The starting design was a 121-residue nanobody modelled against the MATH domain of At3g58340, a MATH domain and coiled-coil domain-containing protein from Arabidopsis thaliana.

Target: DKKFCWEIKNFSSLNSERCHSVPVVIGDCKWRLVAFPKGYKADYLSLYLEVADFKSLPSGWRRYVKFRACIVNQLSQELSVQQETQRWFDQNAPGWGFENMLLLTELNAKDGGFLVNGQVMIVAEV

Starting binder: EVQLVESGGGVVQPGGSLRLSCAASGFTFSKYFMSWVRQAPGKGPEWVSYIGAKRGRTYYADSVKGRFTISRDNSKNTLYLQMNSLRPEDTALYYCAKPMSGLLGKEGPLSSQGTLVTVSS

Here is the predicted structure of the unmutated complex.
Amino acid sequence: DKKFCWEIKNFSSLNSERCHSVPVVIGDCKWRLVAFPKGYKADYLSLYLEVADFKSLPSGWRRYVKFRACIVNQLSQELSVQQETQRWFDQNAPGWGFENMLLLTELNAKDGGFLVNGQVMIVAEV
Amino acid sequence: EVQLVESGGGVVQPGGSLRLSCAASGFTFSKYFMSWVRQAPGKGPEWVSYIGAKRGRTYYADSVKGRFTISRDNSKNTLYLQMNSLRPEDTALYYCAKPMSGLLGKEGPLSSQGTLVTVSS
């Protein structure tokens, strides 16, 4: 039950297909968030939790994780978008998340509260 | 089990109207934004419309703005799409979508069959 925050600065200026947070140690694993700022499938911000450095873990490793993600509305907390899932992570499935986390039209809306001063705020609980 | 069942499609003349419904079960409907997606013959999926979970903000693809209206009734676990001034290019299989978790690097499967809308004279 660890909470951590990822601030994606200069969001509108990102040119890369994907970006990721600094890993966070939870239990005996390093975890990171992975985002597709221009959409994995184009229309949405996509957001996933991934076991960082999963190739260095022992063969047969598995982790059962409840993952809750929140895209923070920085102007009105009640408008924040939250999704959750419970999944087994293993060497064949080292990342799980939400292809359709938040509509990019809504994320980029002027004064919509998700993109403030070029920054998007994500809170994850693992 | 998450279930989304679309209805209300059919054959209609250009300029006509249809109202699509999507009955949802197996999850707390009011917690999730919902969307309509359509797939015309021989083409890939096209996002049509979106309605938020809270405050009900709505967004539309440019191709349908002013003609289509998305709405939801959380007491009936139902999503709607009112389609007016229909055009032949609106002919497609329409399905509703809920955000779903999936594997990083994999496209999630469609969770419903959809309802067919045919606009022709």
């Amino acid at each position: 039950d660890k909470k951590f925050c990822w601030e994606i600065k200069n969001f509108s200026s990102l040119n890369s297909e994907r970006c990721h947070s600094v890993p966070v140690v939870i239990g005996d694993c390093k975890w990171r968030l992975v985002a597709f700022p221009k959409g994995y499938k184009a229309d949405y911000l996509s957001l996933y939790l991934e076991v960082a450095d999963f190739k260095s873990l022992p063969s047969g490793w598995r982790r059962y994780v409840k993952f809750r993600a929140c895209i923070v509305n920085q102007l009105s907390q009640e408008l924040s978008v939250q999704q959750e899932t419970q999944r087994w992570f293993d060497q064949n499935a080292p990342g799980w998340g939400f292809e359709n986390m938040l509509l990019l039209t809504e994320l980029n809306a002027k004064d919509g509260g998700f993109l403030v001063n070029g920054q998007v705020m994500i809170v994850a609980e693992v | 089990e998450v279930q989304l069942v679309e209805s209300g499609g059919g054959v209609v003349q250009p300029g006509g109207s249809l109202r699509l419904s999507c009955a949802a079960s197996g999850f707390t409907f009011s917690k999730y934004f919902m969307s309509w997606v359509r797939q015309a013959p021989g083409k890939g999926p096209e996002w049509v419309s979106y309605i938020g979970a809270k405050r009900g903000r709505t967004y539309y693809a440019d191709s349908v703005k002013g003609r289509f209206t998305i709405s939801r009734d959380n007491s009936k676990n139902t999503l709607y799409l009112q389609m007016n001034s229909l055009r032949p290019e609106d002919t497609a299989l329409y399905y509703c979508a809920k955000p779903m978790s999936g594997l990083l690097g994999k496209e999630g499967p469609l969770s419903s069959q959809g309802t067919l809308v045919t606009v022709s004279s």

Numbering is sequential along each chain, with no antibody scheme applied. All structures and outcomes here were predicted by computation, and none was measured.

The binder's CDR3 loop lay along a target strand, with Gly102 and Leu104 pairing backbone to backbone with target Gly97 and Gly95. Alongside it, binder Phe33, Trp47, Tyr50 and Tyr59 formed an aromatic face over target Tyr44, Leu103 and their neighbours. Binder Arg55 and Glu107 added salt bridges to target Glu78 and Lys41, respectively. Each round made one edit to the parent, meaning the best design so far.

In round 1, the predicted effect of P99Y on binding was severely detrimental. Binder Pro99, near the start of CDR3, had rested against target Gln83, whereas the tyrosine variant could not be placed reliably. Proline restricts the backbone and takes little room, so the loop may have needed either property. The edit was dropped.

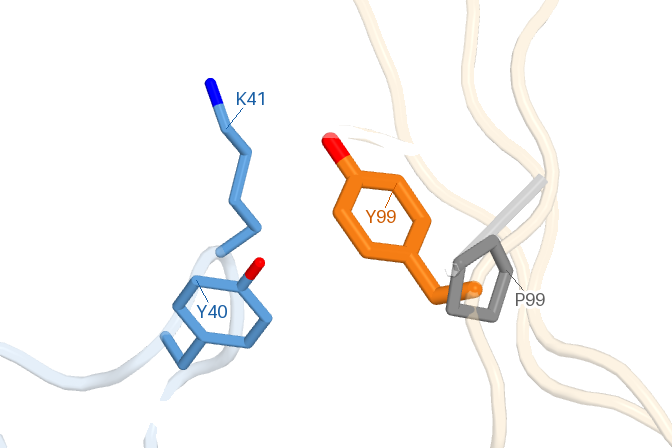
P99Y near target Tyr40 and Lys41, with the old binder overlaid on the new pose, the old side chain gray, the new one orange and target residues blue. Here and below, any dashes link polar atoms that lie close in one sampled model; the text follows the consensus of the predictions, so the two can differ.

In round 2, E107P made for a better predicted binder. Binder Glu107 gave up its salt bridge to target Lys41, and the proline only grazed target Glu99. Meanwhile, binder Ser101 traded a hydrogen bond to target Arg87 for one to Trp96. With so little direct contact, proline may have helped by shaping the loop. This variant became the parent.

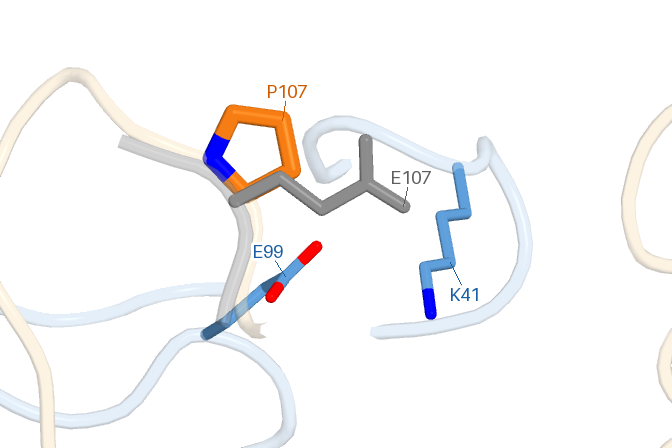
E107P with target Lys41 and Glu99.

Given G102Y in round 3, the binder was expected to bind far worse. Binder Gly102 had paired with the backbone of target Gly97, and with tyrosine there was no trustworthy binding arrangement. Such a close approach probably left no space for a ring, so glycine stayed.

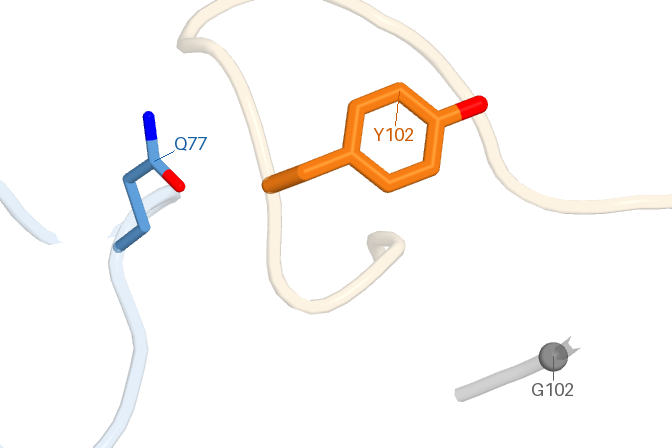
G102Y near target Gln77, with the old binder overlaid on the new pose.

The L103K variant of round 4 showed essentially unchanged predicted binding and was not kept. The binder's new lysine lay against target Ala93 and Trp96, just as leucine had. Its long hydrocarbon stem can plausibly stand in for leucine on an aromatic surface.

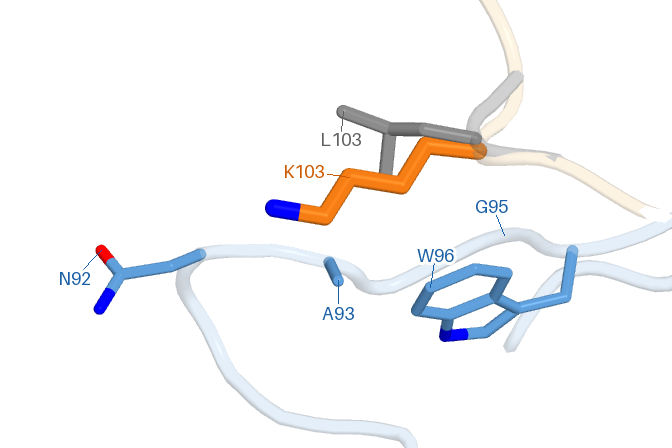
L103K with target Asn92, Ala93, Gly95 and Trp96.

In round 5, S101I rendered the modelled binder less potent than the parent. Isoleucine still touched target Thr85 and Phe98, but lost serine's hydrogen bonds to target Thr85 and Trp96, along with the packing against Trp96. Extra hydrophobic bulk apparently could not replace the small hydroxyl, and serine was retained.

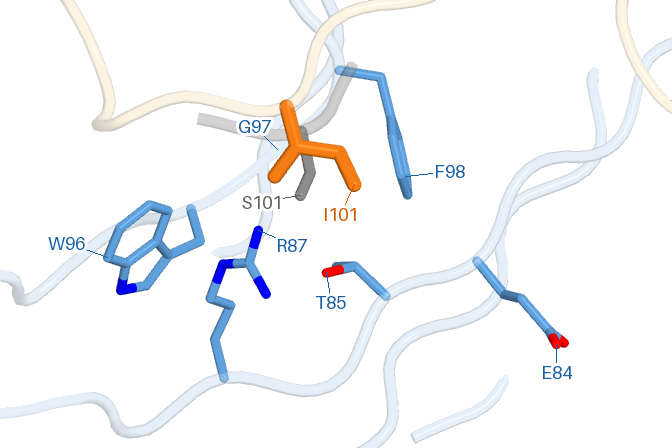
S101I among target Thr85, Arg87, Trp96 and Phe98.

The computed effect of G108R in round 6 was favorable. Binder residue 108 hydrogen-bonded through its backbone to target Glu99 both before and after, so no new side-chain contact explained the gain. Elsewhere, binder Leu104 picked up target Phe36 while binder Tyr50 lost target Tyr44, suggesting a small shift in fit. G108R joined E107P in the parent.

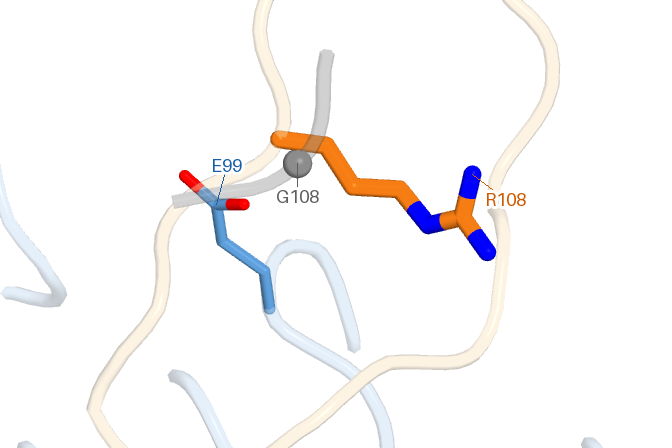
G108R with target Glu99.

In round 7, K54R made for a binder of about the same predicted strength. Lysine had only brushed target Glu78, while arginine packed against it and hydrogen-bonded to its backbone. However, neighbouring binder Arg55 lost its salt bridge to that glutamate and its contact with target Leu79. The changes may have cancelled, and the parent stood.

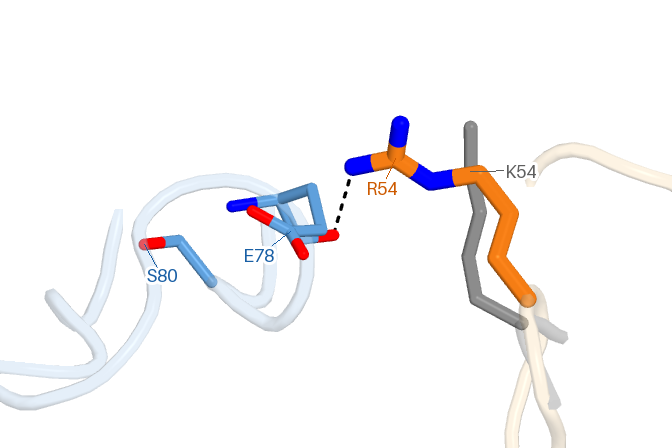
K54R with target Glu78 and Ser80.

With Y59R in round 8, the binder was expected to bind much as before. Arginine preserved tyrosine's packing against target Leu103, Thr105 and Glu106 and added a salt bridge to Glu106. Binder Tyr50 lost its hydrogen bond to the same glutamate, so this looked like another exchange of partners. The edit was set aside.

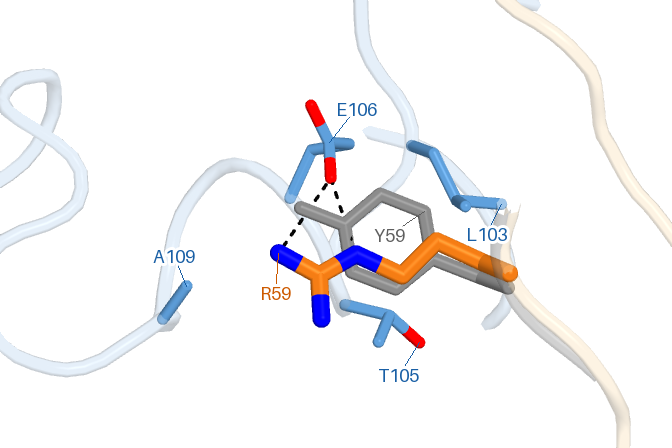
Y59R with target Leu103, Thr105, Glu106 and Ala109.

The G52S variant of round 9 showed improved binding in the prediction. Binder Gly52 had made no consistent contact, and serine only just reached target Glu106. The gains appeared elsewhere: binder Phe33 met target Met101, while binder Ser35 hydrogen-bonded to target Tyr44 and binder Tyr50 packed against it again. Serine is less flexible than glycine and may have steadied CDR2 and the adjoining face. G52S was carried forward.

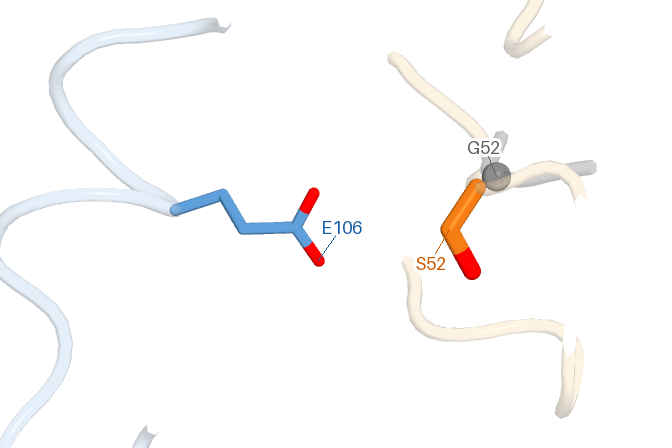
G52S with target Glu106.

In round 10, P107R left the modelled binder about as potent as the parent. Arginine kept the contact that proline by then made with target Tyr40 and also lay against target Glu99, but binder Arg57 lost a salt bridge to target Glu106. Since arginine served equally well, proline's rigidity seemed dispensable in this background, though proline stayed.

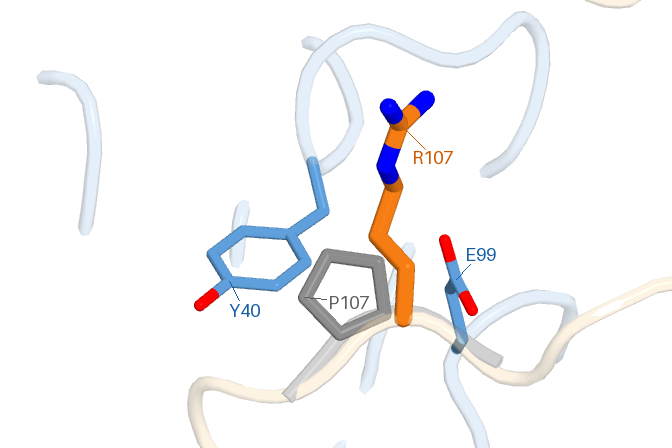
P107R with target Tyr40 and Glu99.

The predicted effect of L103P in round 11 was neutral, and the parent was unchanged. The binder's proline held on to target Trp96 but no longer reached Ala93. Leucine, lysine and proline all covered that tryptophan, which suggests the contact mattered more than the side chain supplying it.

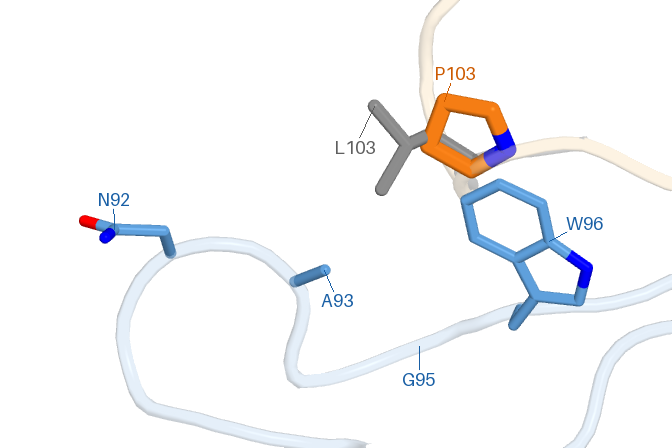
L103P with target Asn92, Ala93, Gly95 and Trp96.

In round 12, S101Y made for a far worse predicted binder and was rejected. Tyrosine hydrogen-bonded to target Arg87 and still touched Trp96 and Phe98, but serine's hydrogen bonds to target Thr85 and Trp96 disappeared. Binder Phe33 also moved from target Val81 and Met101 to Asn100. The ring was probably too large to fit without disturbing the wider interface.

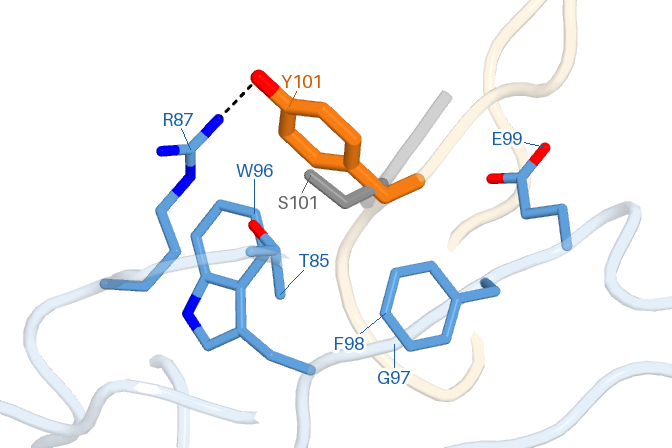
S101Y among target Thr85, Arg87, Trp96 and Phe98.

Given M100G in round 13, the binder was expected to bind no differently. Binder Met100 had only skimmed target Gly97, Phe98 and Glu99, and glycine's contacts were similarly faint. The side chain seemed to contribute little, despite lying between two sensitive positions. The parent kept methionine.

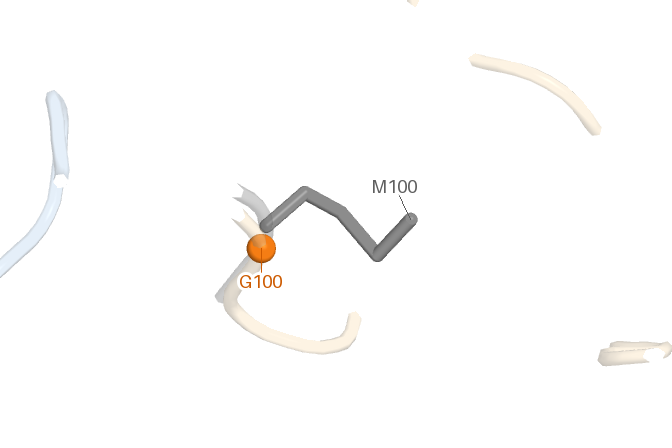
M100G, with no target residue close enough to be drawn.

The L104V variant of round 14 showed about the same computed binding and was not adopted. Valine retained packing against target Phe36, Tyr48 and Gly95, while losing the Glu50 contact and the backbone pairing with Gly95. A smaller hydrophobic side chain appeared sufficient for this aromatic patch.

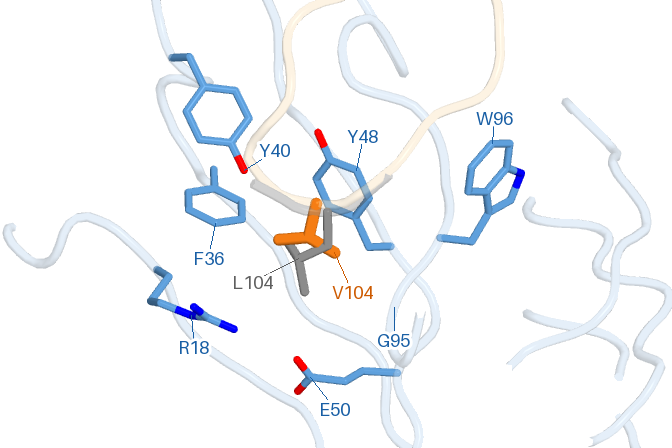
L104V with target Phe36, Tyr48, Glu50 and Gly95.

In round 15, Y59R, now on the parent carrying G52S, again left predicted potency about level. Arginine kept the same packing and formed the salt bridge to target Glu106. This time binder Tyr50 kept its hydrogen bond but lost contact with target Tyr44. The added charge pair brought no net benefit in either background, and tyrosine stayed.

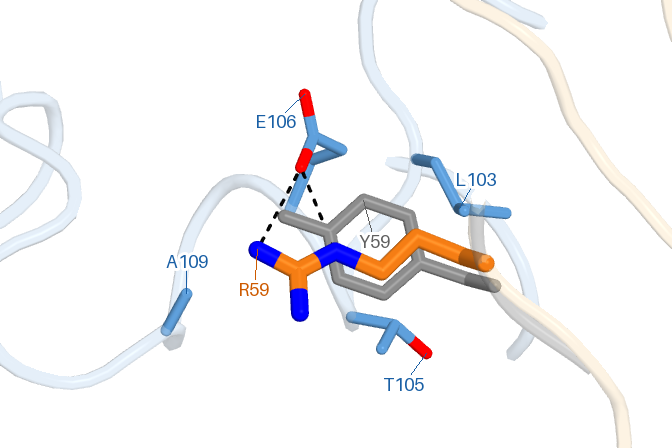
Y59R with target Leu103, Thr105, Glu106 and Ala109.

The modelled effect of Y50H in round 16 was neutral, so it was not kept. Histidine still packed against target Tyr44 and Leu103, but hydrogen-bonded to Tyr44 instead of Glu106. Binder Ser35 lost its own bond to that tyrosine. A smaller polar ring could apparently do a comparable job.

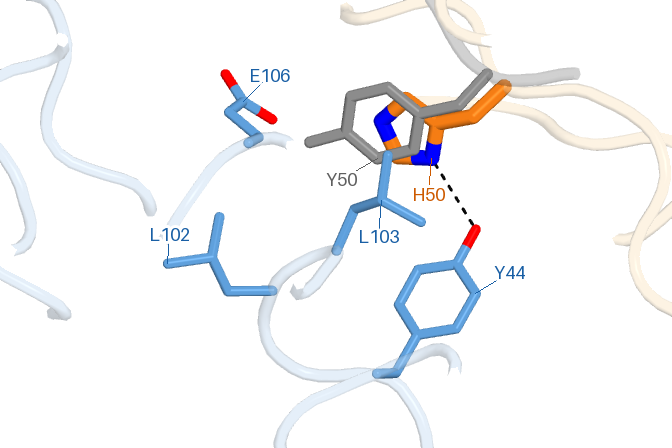
Y50H with target Tyr44, Leu102, Leu103 and Glu106.

In round 17, S101E rendered the binder less potent in the prediction and was discarded. Glutamate retained the packing and the hydrogen bond to target Thr85, but lost the bond to target Trp96. Partly burying a charge may have been costly, although excess size is an explanation that also fits isoleucine and tyrosine.

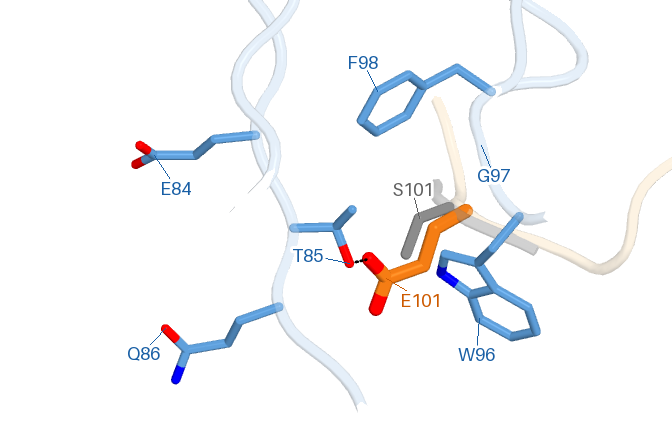
S101E among target Thr85, Trp96 and Phe98.

The best design overall was the round 9 variant, combining G52S, E107P and G108R. It had a confidently modelled interface and was predicted to bind far better than the start.

Final binder: EVQLVESGGGVVQPGGSLRLSCAASGFTFSKYFMSWVRQAPGKGPEWVSYISAKRGRTYYADSVKGRFTISRDNSKNTLYLQMNSLRPEDTALYYCAKPMSGLLGKPRPLSSQGTLVTVSS

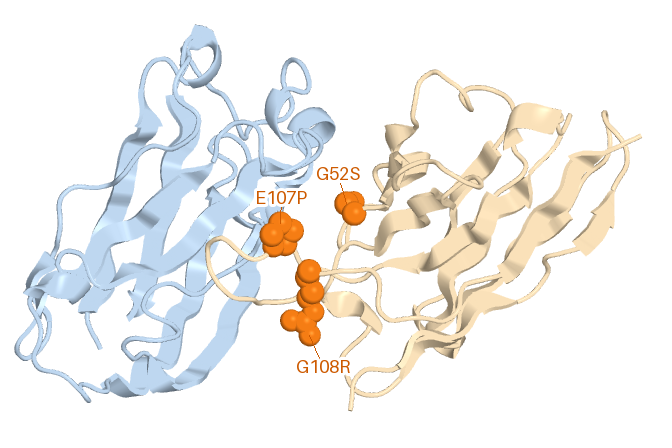
The whole final complex, with the target pale blue, the binder pale orange and side chains that differ from the start shown as orange spheres.

For this target, the predictions favored a CDR3 fitted closely against the stretch from target Gly95 to Glu99. That meant keeping binder Pro99 and Gly102, with a small hydrogen-bonding serine at 101 beside target Thr85 and Trp96. Binder position 104 suited leucine or valine against target Phe36 and Tyr48, while 100 and 103 were forgiving. Proline or arginine was preferred to glutamate at binder 107, and Ser52 and Arg108 were preferred to glycine, perhaps for conformational reasons.

The rest of the modelled interface rested on binder Phe33, Trp47, Tyr50 and Tyr59 covering the area around target Tyr44 and Leu103, with histidine tolerated at 50 and arginine at 59. Basic CDR2 residues met target Glu78 and Glu106, but further arginines there brought no predicted gain. Above all, the predictions favored avoiding tyrosine at binder 99, 101 and 102, and larger side chains in place of Ser101.